Designing a minibinder for Hamiltosporidium frataxin

A lone tryptophan sits on a strand of Hamiltosporidium frataxin, and our starting design, a two-helix minibinder of 80 residues, lies across it. Every structure here is computed, and every change in binding comes from a model's assessment of the interface, with nothing measured.

The target: MIPNTLPHTLYTQLANKTLSNIYDYLDNQNIDSTLDYTNSVITYKVAGIGDYVFNKQPPLQQLWVSSPLSGPSHFECKDKQFIENKSKEEITGFIKKEIESIINKRNKR

The starting binder: MSREEIEELIELLEEFLREFRRNRRFWKRFLKRLIRRWRRNGGSPLLRRQIRSAREQIRHLDEAIEEFEEALREARRRLQ

A model of the two together, with the target as the first chain:
């Protein structure tokens, strides 16, 4: 339906901004990893752990994360943030906690 | 709606469709990798959840592509 394009445009702007912020955060981490941001998909490969994927889900106006540690998570667009319903976690906070956990485990060995 | 407005709408719909199709191709490739990994790992529950989620991703993208393709056809008809 043609009237539905405005919400998709607003979602896309917010989602792209959020993904750009996540990319910048991951790019600043000093861990054995490979980071790619092509075609609006972030792939973050962490040596010895696995691959993170961050992707837009425009039909649901969500951001989806596939984590090698915790599996899939879906973050809904609420008040210009992306929040996971069960945990109430904001997506950037979610990834920061997982990356910090990886770094802490490596430093304690 | 003016001709110029219809042309702008067509461009926006085409842009959304390109993105949906790119995302669909990515998720199909990723799903294939997840299934291979799942078979090698004896049916890991985590991988099974990731596979289900990837299939849901593709299904939602297919629905959106169909809806936006219909909207694009309608907009093109109005331009003629």
């Amino acid at each position: 339906m043609i009237p539905n394009t405005l919400p998709h445009t607003l979602y896309t702007q917010l989602a792209n901004k959020t993904l750009s912020n996540i990319y910048d955060y991951l790019d600043n981490q000093n861990i054995d990893s490979t980071l790619d941001y092509t075609n609006s998909v972030i792939t973050y490969k962490v040596a010895g752990i696995g691959d993170y994927v961050f992707n837009k889900q425009p039909p649901l106006q969500q951001l989806w994360v596939s984590s090698p540690l915790s599996g899939p998570s879906h973050f809904e667009c609420k008040d210009k943030q992306f929040i996971e319903n069960k945990s109430k976690e904001e997506i950037t906070g979610f990834i920061k906690k997982e990356i910090e956990s990886i770094i802490n485990k490596r430093n304690k060995r | 709606m003016s001709r110029e407005e219809i042309e702008e709408l067509i461009e926006l719909l085409e842009e959304f469709l390109r993105e949906f199709r790119r995302n669909r191709r990515f998720w199909k490739r990723f799903l294939k990798r997840l299934i291979r990994r799942w078979r090698r790992n004896g049916g890991s529950p985590l991988l099974r959840r990731q596979i289900r989620s990837a299939r849901e991703q593709i299904r939602h993208l297919d629905e959106a592509i169909e809806e936006f393709e219909e909207a694009l056809r309608e907009a093109r008809r109005r331009l003629q």

That tryptophan is the target's W64. The binder's second helix covers it and the nearby P72, while its first helix reaches the target's V41, V53 and P58. Each round mutates the incumbent, the best design so far. Mutations always name binder residues.

1. Does E19->R + L61->K hurt or help predicted binding? It hurts badly, and the model cannot place the binder with confidence. E19 has a salt bridge to the target's K56, so arginine plausibly turns attraction into repulsion. L61 has no steady contact to lose, but its mutation may contribute too.

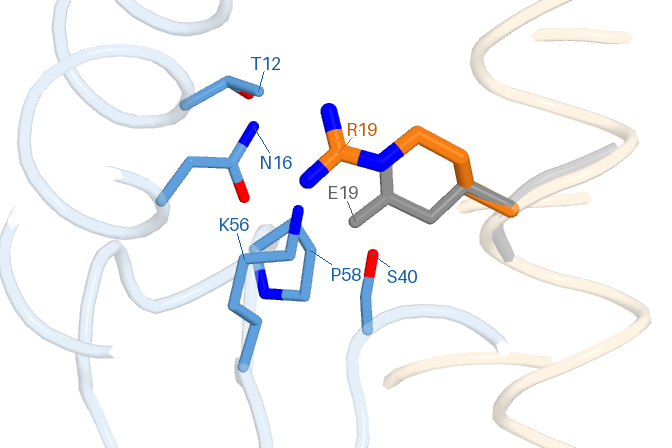
E19->R, overlaid on the earlier pose near the target's K56 and P58, with the old side chain gray, the new one orange and target residues blue. In every panel, a dashed line is a polar contact in that particular model; the text follows the consensus of the predictions, so the two can differ.

2. Does S53->D enhance predicted binding? Yes, and this becomes the incumbent. Serine only rests against the target's P72. Aspartate keeps that contact and adds hydrogen bonds to the target's W64 and H74, whose ring NH groups are natural partners for a carboxylate. Elsewhere, the binder's N23 gains hydrogen bonds to the target's N55 and K56 backbone.

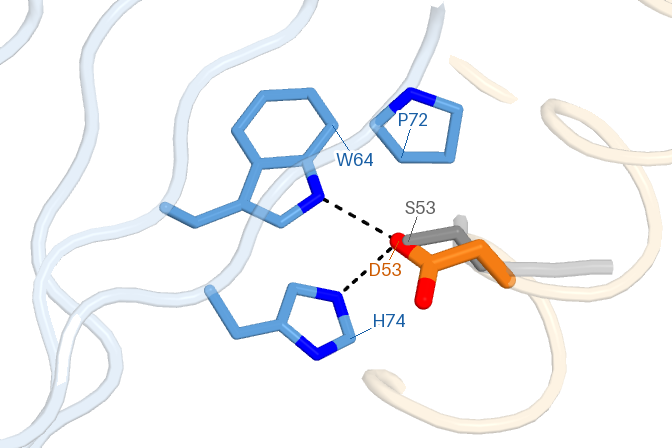
S53->D with the target's W64, P72 and H74.

3. Is F26->M + H60->Y a predicted gain, a loss or neutral? A large loss. The F26 ring spans the target's V41, V53, N55 and W64, whereas methionine reaches only V41. Tyrosine touches the target's L60 just as histidine does. The lost ring is the likelier cause, though the pair leaves that unsettled.

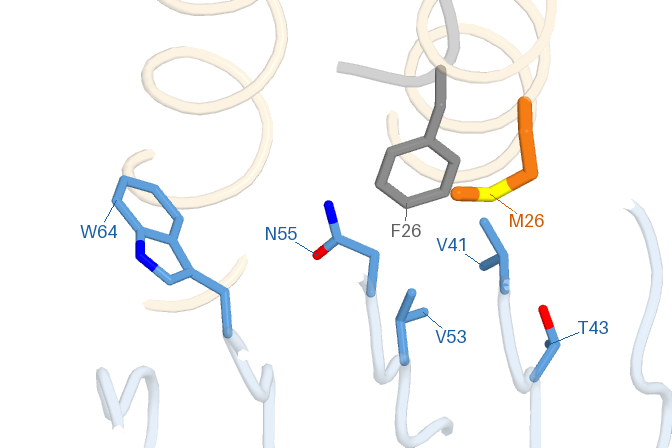
F26->M with the target's V41, V53, N55 and W64.

4. Which way does modelled binding move with L61->A + A71->D? Sharply downward. Alanine gives up leucine's contact with the target's P59. Position 71 trades the target's P3 for I2, bringing a charge against a nonpolar side chain. The binder shifts, and its N23 loses both hydrogen bonds.

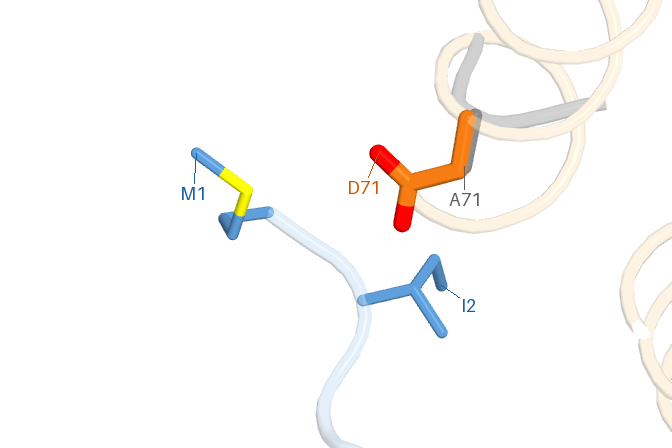
A71->D near the target's M1 and I2, with the old binder overlaid on the new pose.

5. If the binder carried F20->V + D53->A, would its predicted binding get stronger? No, it would weaken greatly. F20 covers the target's P58 and P59, but the smaller valine reaches only P59. Alanine stays against the target's P72 and cannot hydrogen bond to W64 or H74. Both losses could matter.

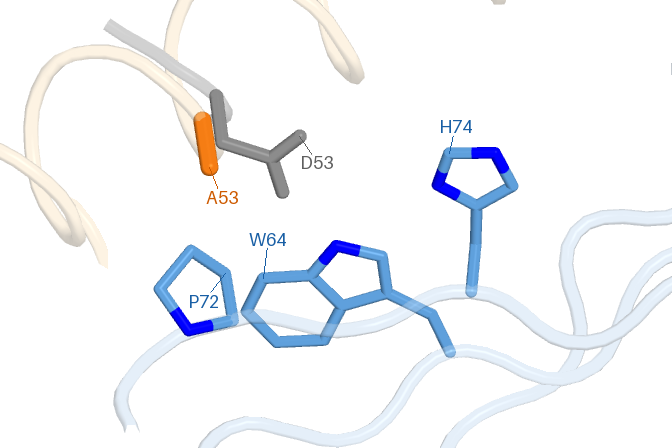
D53->A with the target's W64, P72 and H74.

6. Is D53->S + R73->E expected to hurt or help binding? It hurts. Position 73 has no steady target contact with either charge, while serine surrenders the hydrogen bonds to the target's W64 and H74. This undoes round 2, so the missing aspartate probably explains the decline.

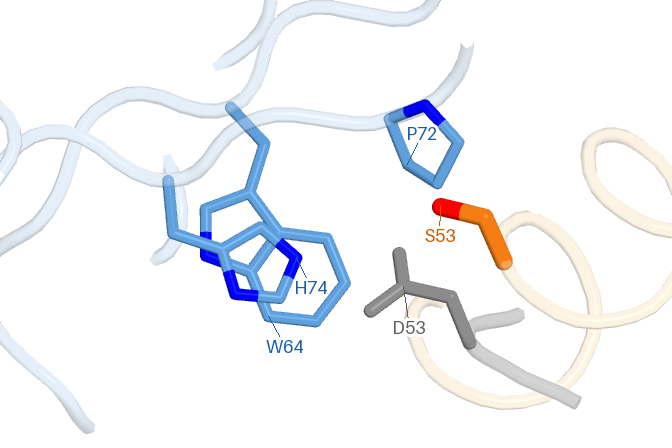
D53->S with the target's W64, P72 and H74.

7. Does L46->N + L61->T improve computed binding? No, it reduces it severely. Position 46 leaves the target's G71 and hydrogen bonds to the backbone of I49, while threonine loses leucine's contact with the target's P59. The pose shifts, suggesting that one or both leucines help hold it in place.

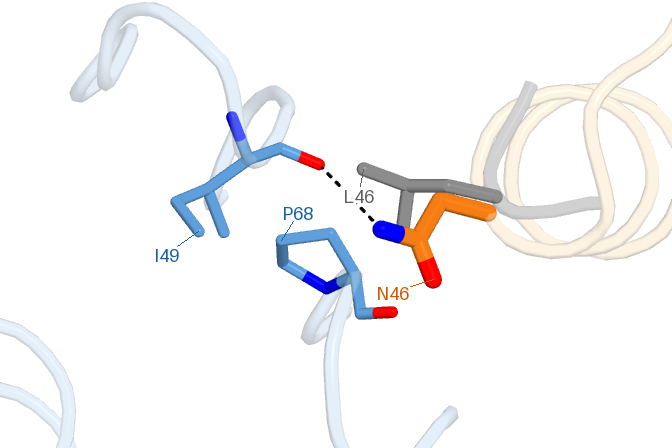
L46->N near the target's I49 and P68, with the old binder overlaid on the new pose.

8. Does the prediction make F26->L + Q50->E a gain, a loss or neutral? A heavy loss, with no reliable pose to inspect. The mutations remove the ring lying across the target's strands and put a charge where Q50 hydrogen bonds to the target's S66. Either could be responsible.

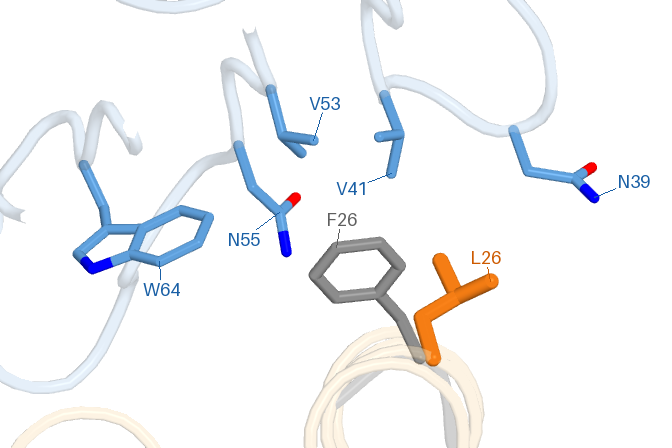
F26->L, overlaid on the earlier pose near the target's V41, V53, N55 and W64.

9. In which direction does D53->S + A71->L take predicted binding? Far downward. The binder shifts, and serine bonds to the target's S66 in place of aspartate's partners, W64 and H74. Leucine loses alanine's contact with the target's P3. The drop exceeds that of round 6, hinting that bulk at 71 adds to the cost.

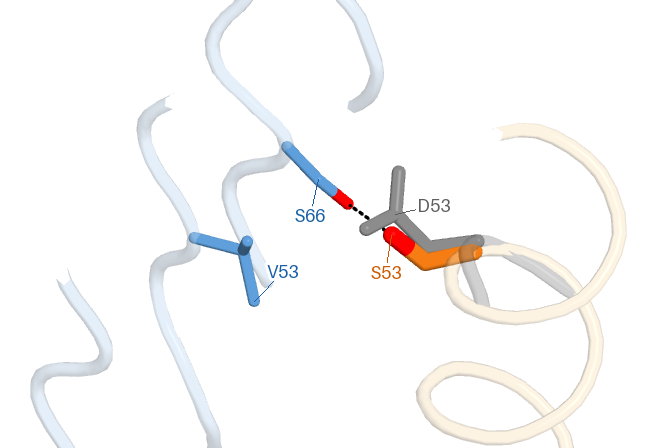
D53->S near the target's V53 and S66, with the old binder overlaid on the new pose.

10. With D53->R + A75->S, would the binder be expected to hold more tightly? No, much more weakly, and the model finds no convincing placement. A75 only grazes the target's I2, so suspicion falls on arginine, a long, positive hydrogen bond donor replacing a short acceptor beside the target's W64 and H74.

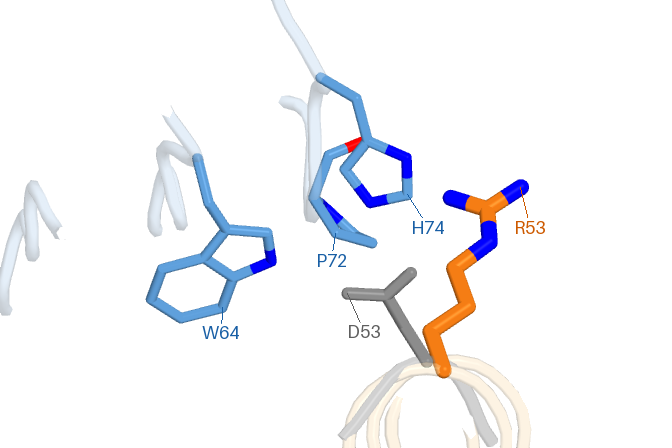
D53->R, overlaid on the earlier pose near the target's W64, P72 and H74.

11. Does F16->A + W27->F hurt or help in the model? It helps, and both mutations carry forward. Alanine drops F16's contacts with the target's T5 and H8, while position 27 moves from the target's W64 to V53 and N55. In the shifted pose, the binder's F30 gains the target's V53 and S66, though E19 loses its salt bridge. Smaller side chains may let the helix settle onto the strands, but neither mutation is tested alone.

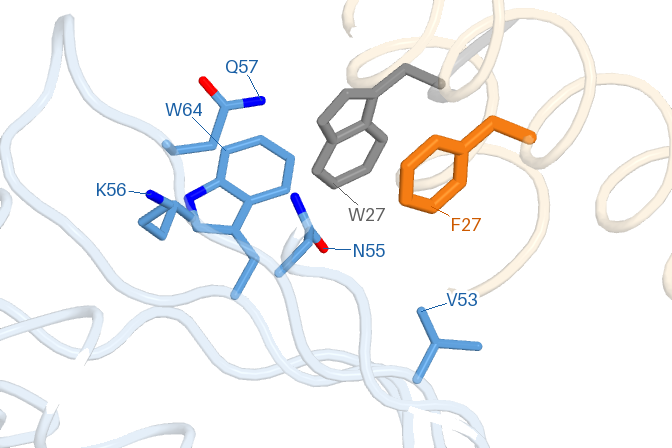
W27->F with the target's V53, N55 and W64.

12. Does A16->Q + H60->I enhance predicted binding? Yes, giving a new incumbent. Glutamine reaches the target's P7, where alanine has no steady contact. Isoleucine keeps histidine's contacts with the target's Q57 and W64 and adds P59 and L60, a largely nonpolar patch that should suit it. The binder's E19 salt bridge returns, and its F20 again covers both prolines. The credit belongs to the pair.

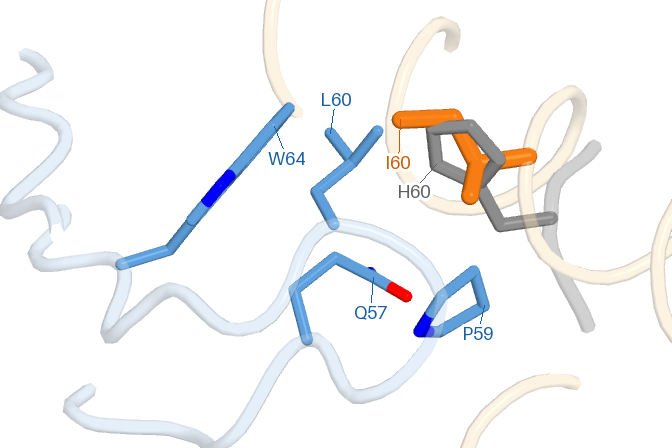
H60->I with the target's Q57, P59, L60 and W64.

13. Is L46->I a gain, a loss or neutral for modelled binding? Neutral, so leucine stays. Leucine lies along the target's loop from P68 to G71, while isoleucine touches only P68. The fuller coverage appears dispensable here.

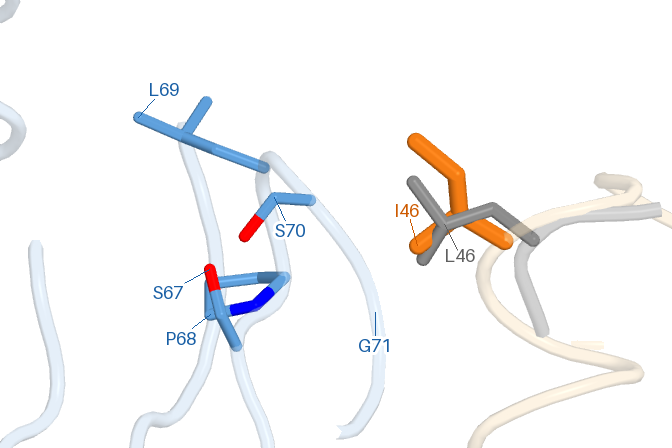
L46->I beside the target's loop from S67 to G71.

14. Where does predicted binding go with L61->I? It stays flat, and the incumbent stands. In the current pose, either side chain merely brushes the target's Q57, so swapping one hydrophobic isomer for another has little to disturb.

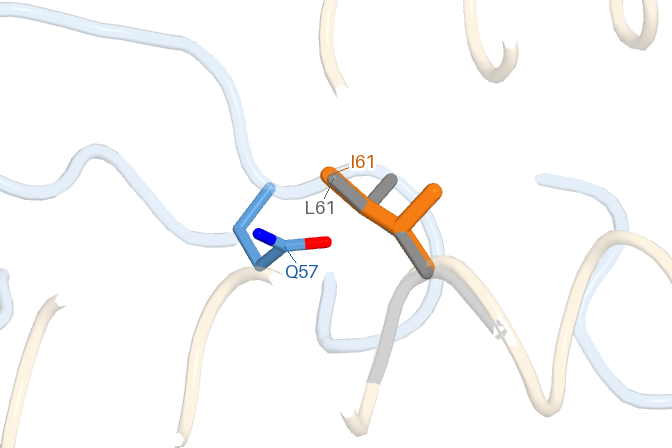
L61->I with the target's Q57.

15. Would L46->I + Q57->E strengthen computed binding? No, it would weaken it greatly. Isoleucine only skims the target loop that leucine lies along. Glutamate keeps glutamine's hydrogen bonds to the target's N55 and Q57, and its contact with W64. On the other helix, however, the binder's E19 loses its salt bridge and F20 loses the target's P58. Since L46->I alone is neutral, glutamate seems to be involved.

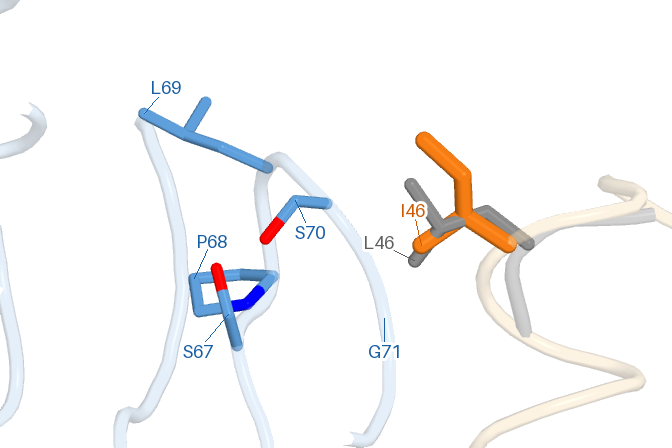
L46->I with the target's S67, P68, L69, S70 and G71.

16. Does L12->A + R22->N hurt or help predicted binding? Neither, and the incumbent is kept. Position 12 has no steady target contact before or after, and asparagine rests against the target's N39 as arginine does. This contact seems not to need a charge.

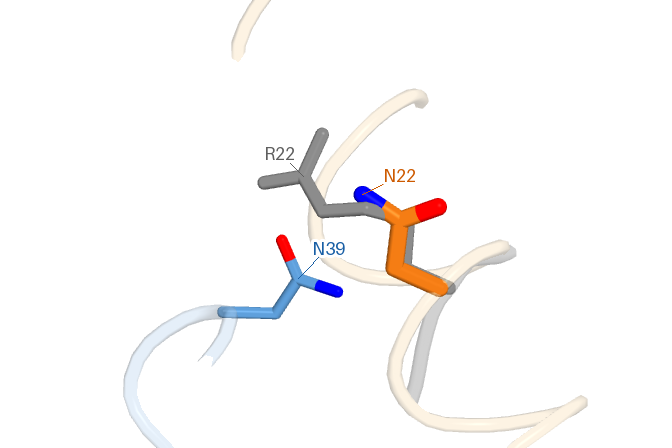
R22->N with the target's N39.

17. Does Q57->E enhance binding in the model? No, it reduces it, though less than when paired with L46->I. Its own contacts with the target's N55, Q57 and W64 persist, so they do not explain the decline. The binder's F20 does lose the target's P58 and P59. Perhaps another negative charge beside the binder's D53 and E56 unsettles the fit.

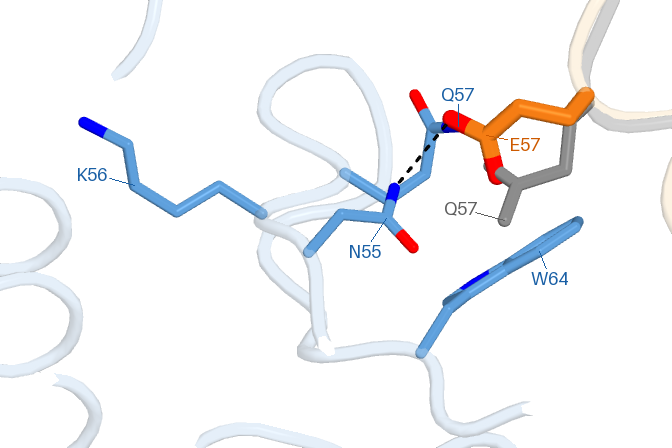
Q57->E with the target's N55, K56, Q57 and W64.

18. Does R78->M count as a predicted gain, a loss or neutral? Neutral, so arginine remains. Both long side chains lie against the target's M1, at the tip of its chain, where charge appears to matter little.

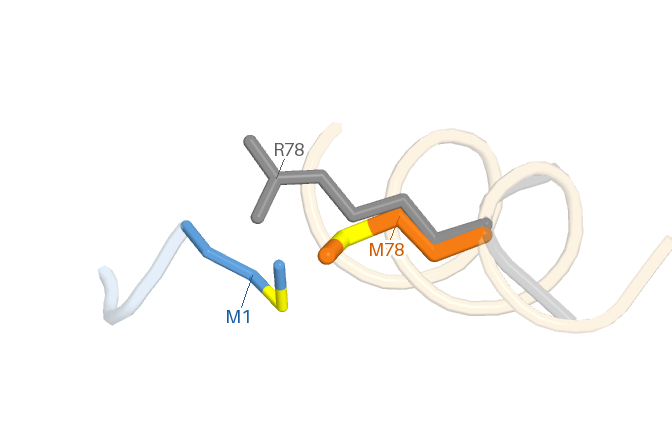
R78->M with the target's M1.

The best design overall comes from round 12 and carries F16->Q + W27->F + S53->D + H60->I. Its modelled interface is confident, and its predicted binding is far better than the starting design's.

The final binder: MSREEIEELIELLEEQLREFRRNRRFFKRFLKRLIRRWRRNGGSPLLRRQIRDAREQIRILDEAIEEFEEALREARRRLQ

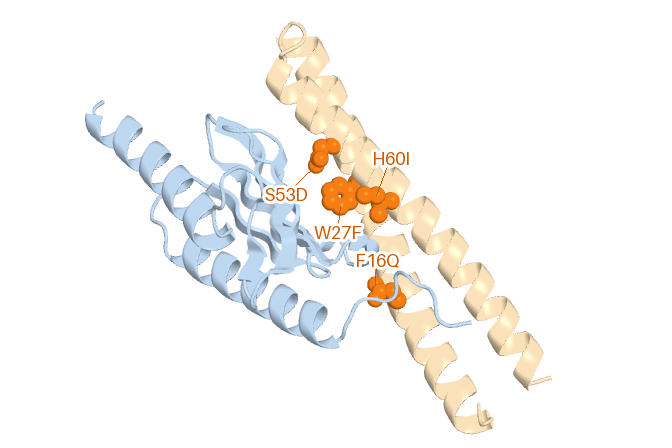
The final complex, with the target pale blue, the binder pale orange and side chains that differ from the start as orange spheres.

So what does this target want? The predictions most clearly favor aspartate at binder position 53, facing the target's W64 and H74, and neutral glutamine at 57. They also favor isoleucine at 60 against the target's P59, L60 and W64, together with glutamine at 16, although that evidence comes from a pair.

The best model lays phenylalanines 26, 27 and 30 across the target's strands around V53, and F20 over P58 and P59. Around them, the binder's E19 pairs with the target's K56, R33 and R37 pair with D51, and Q50 bonds to S66. The binder's E67, F68 and A71 hold the target's N-terminal stretch. Positions 12, 22 and 78 tolerate the changes tried, and 46 and 61 each accept isoleucine.

The predictions argue against replacing D53 or putting glutamate at 57. With less certainty, because these mutations come only in pairs, they discourage removing the rings at 20 and 26, reversing the charge at 19, charging 50, making 46 or 61 polar, shrinking 61, and adding bulk or charge at 71.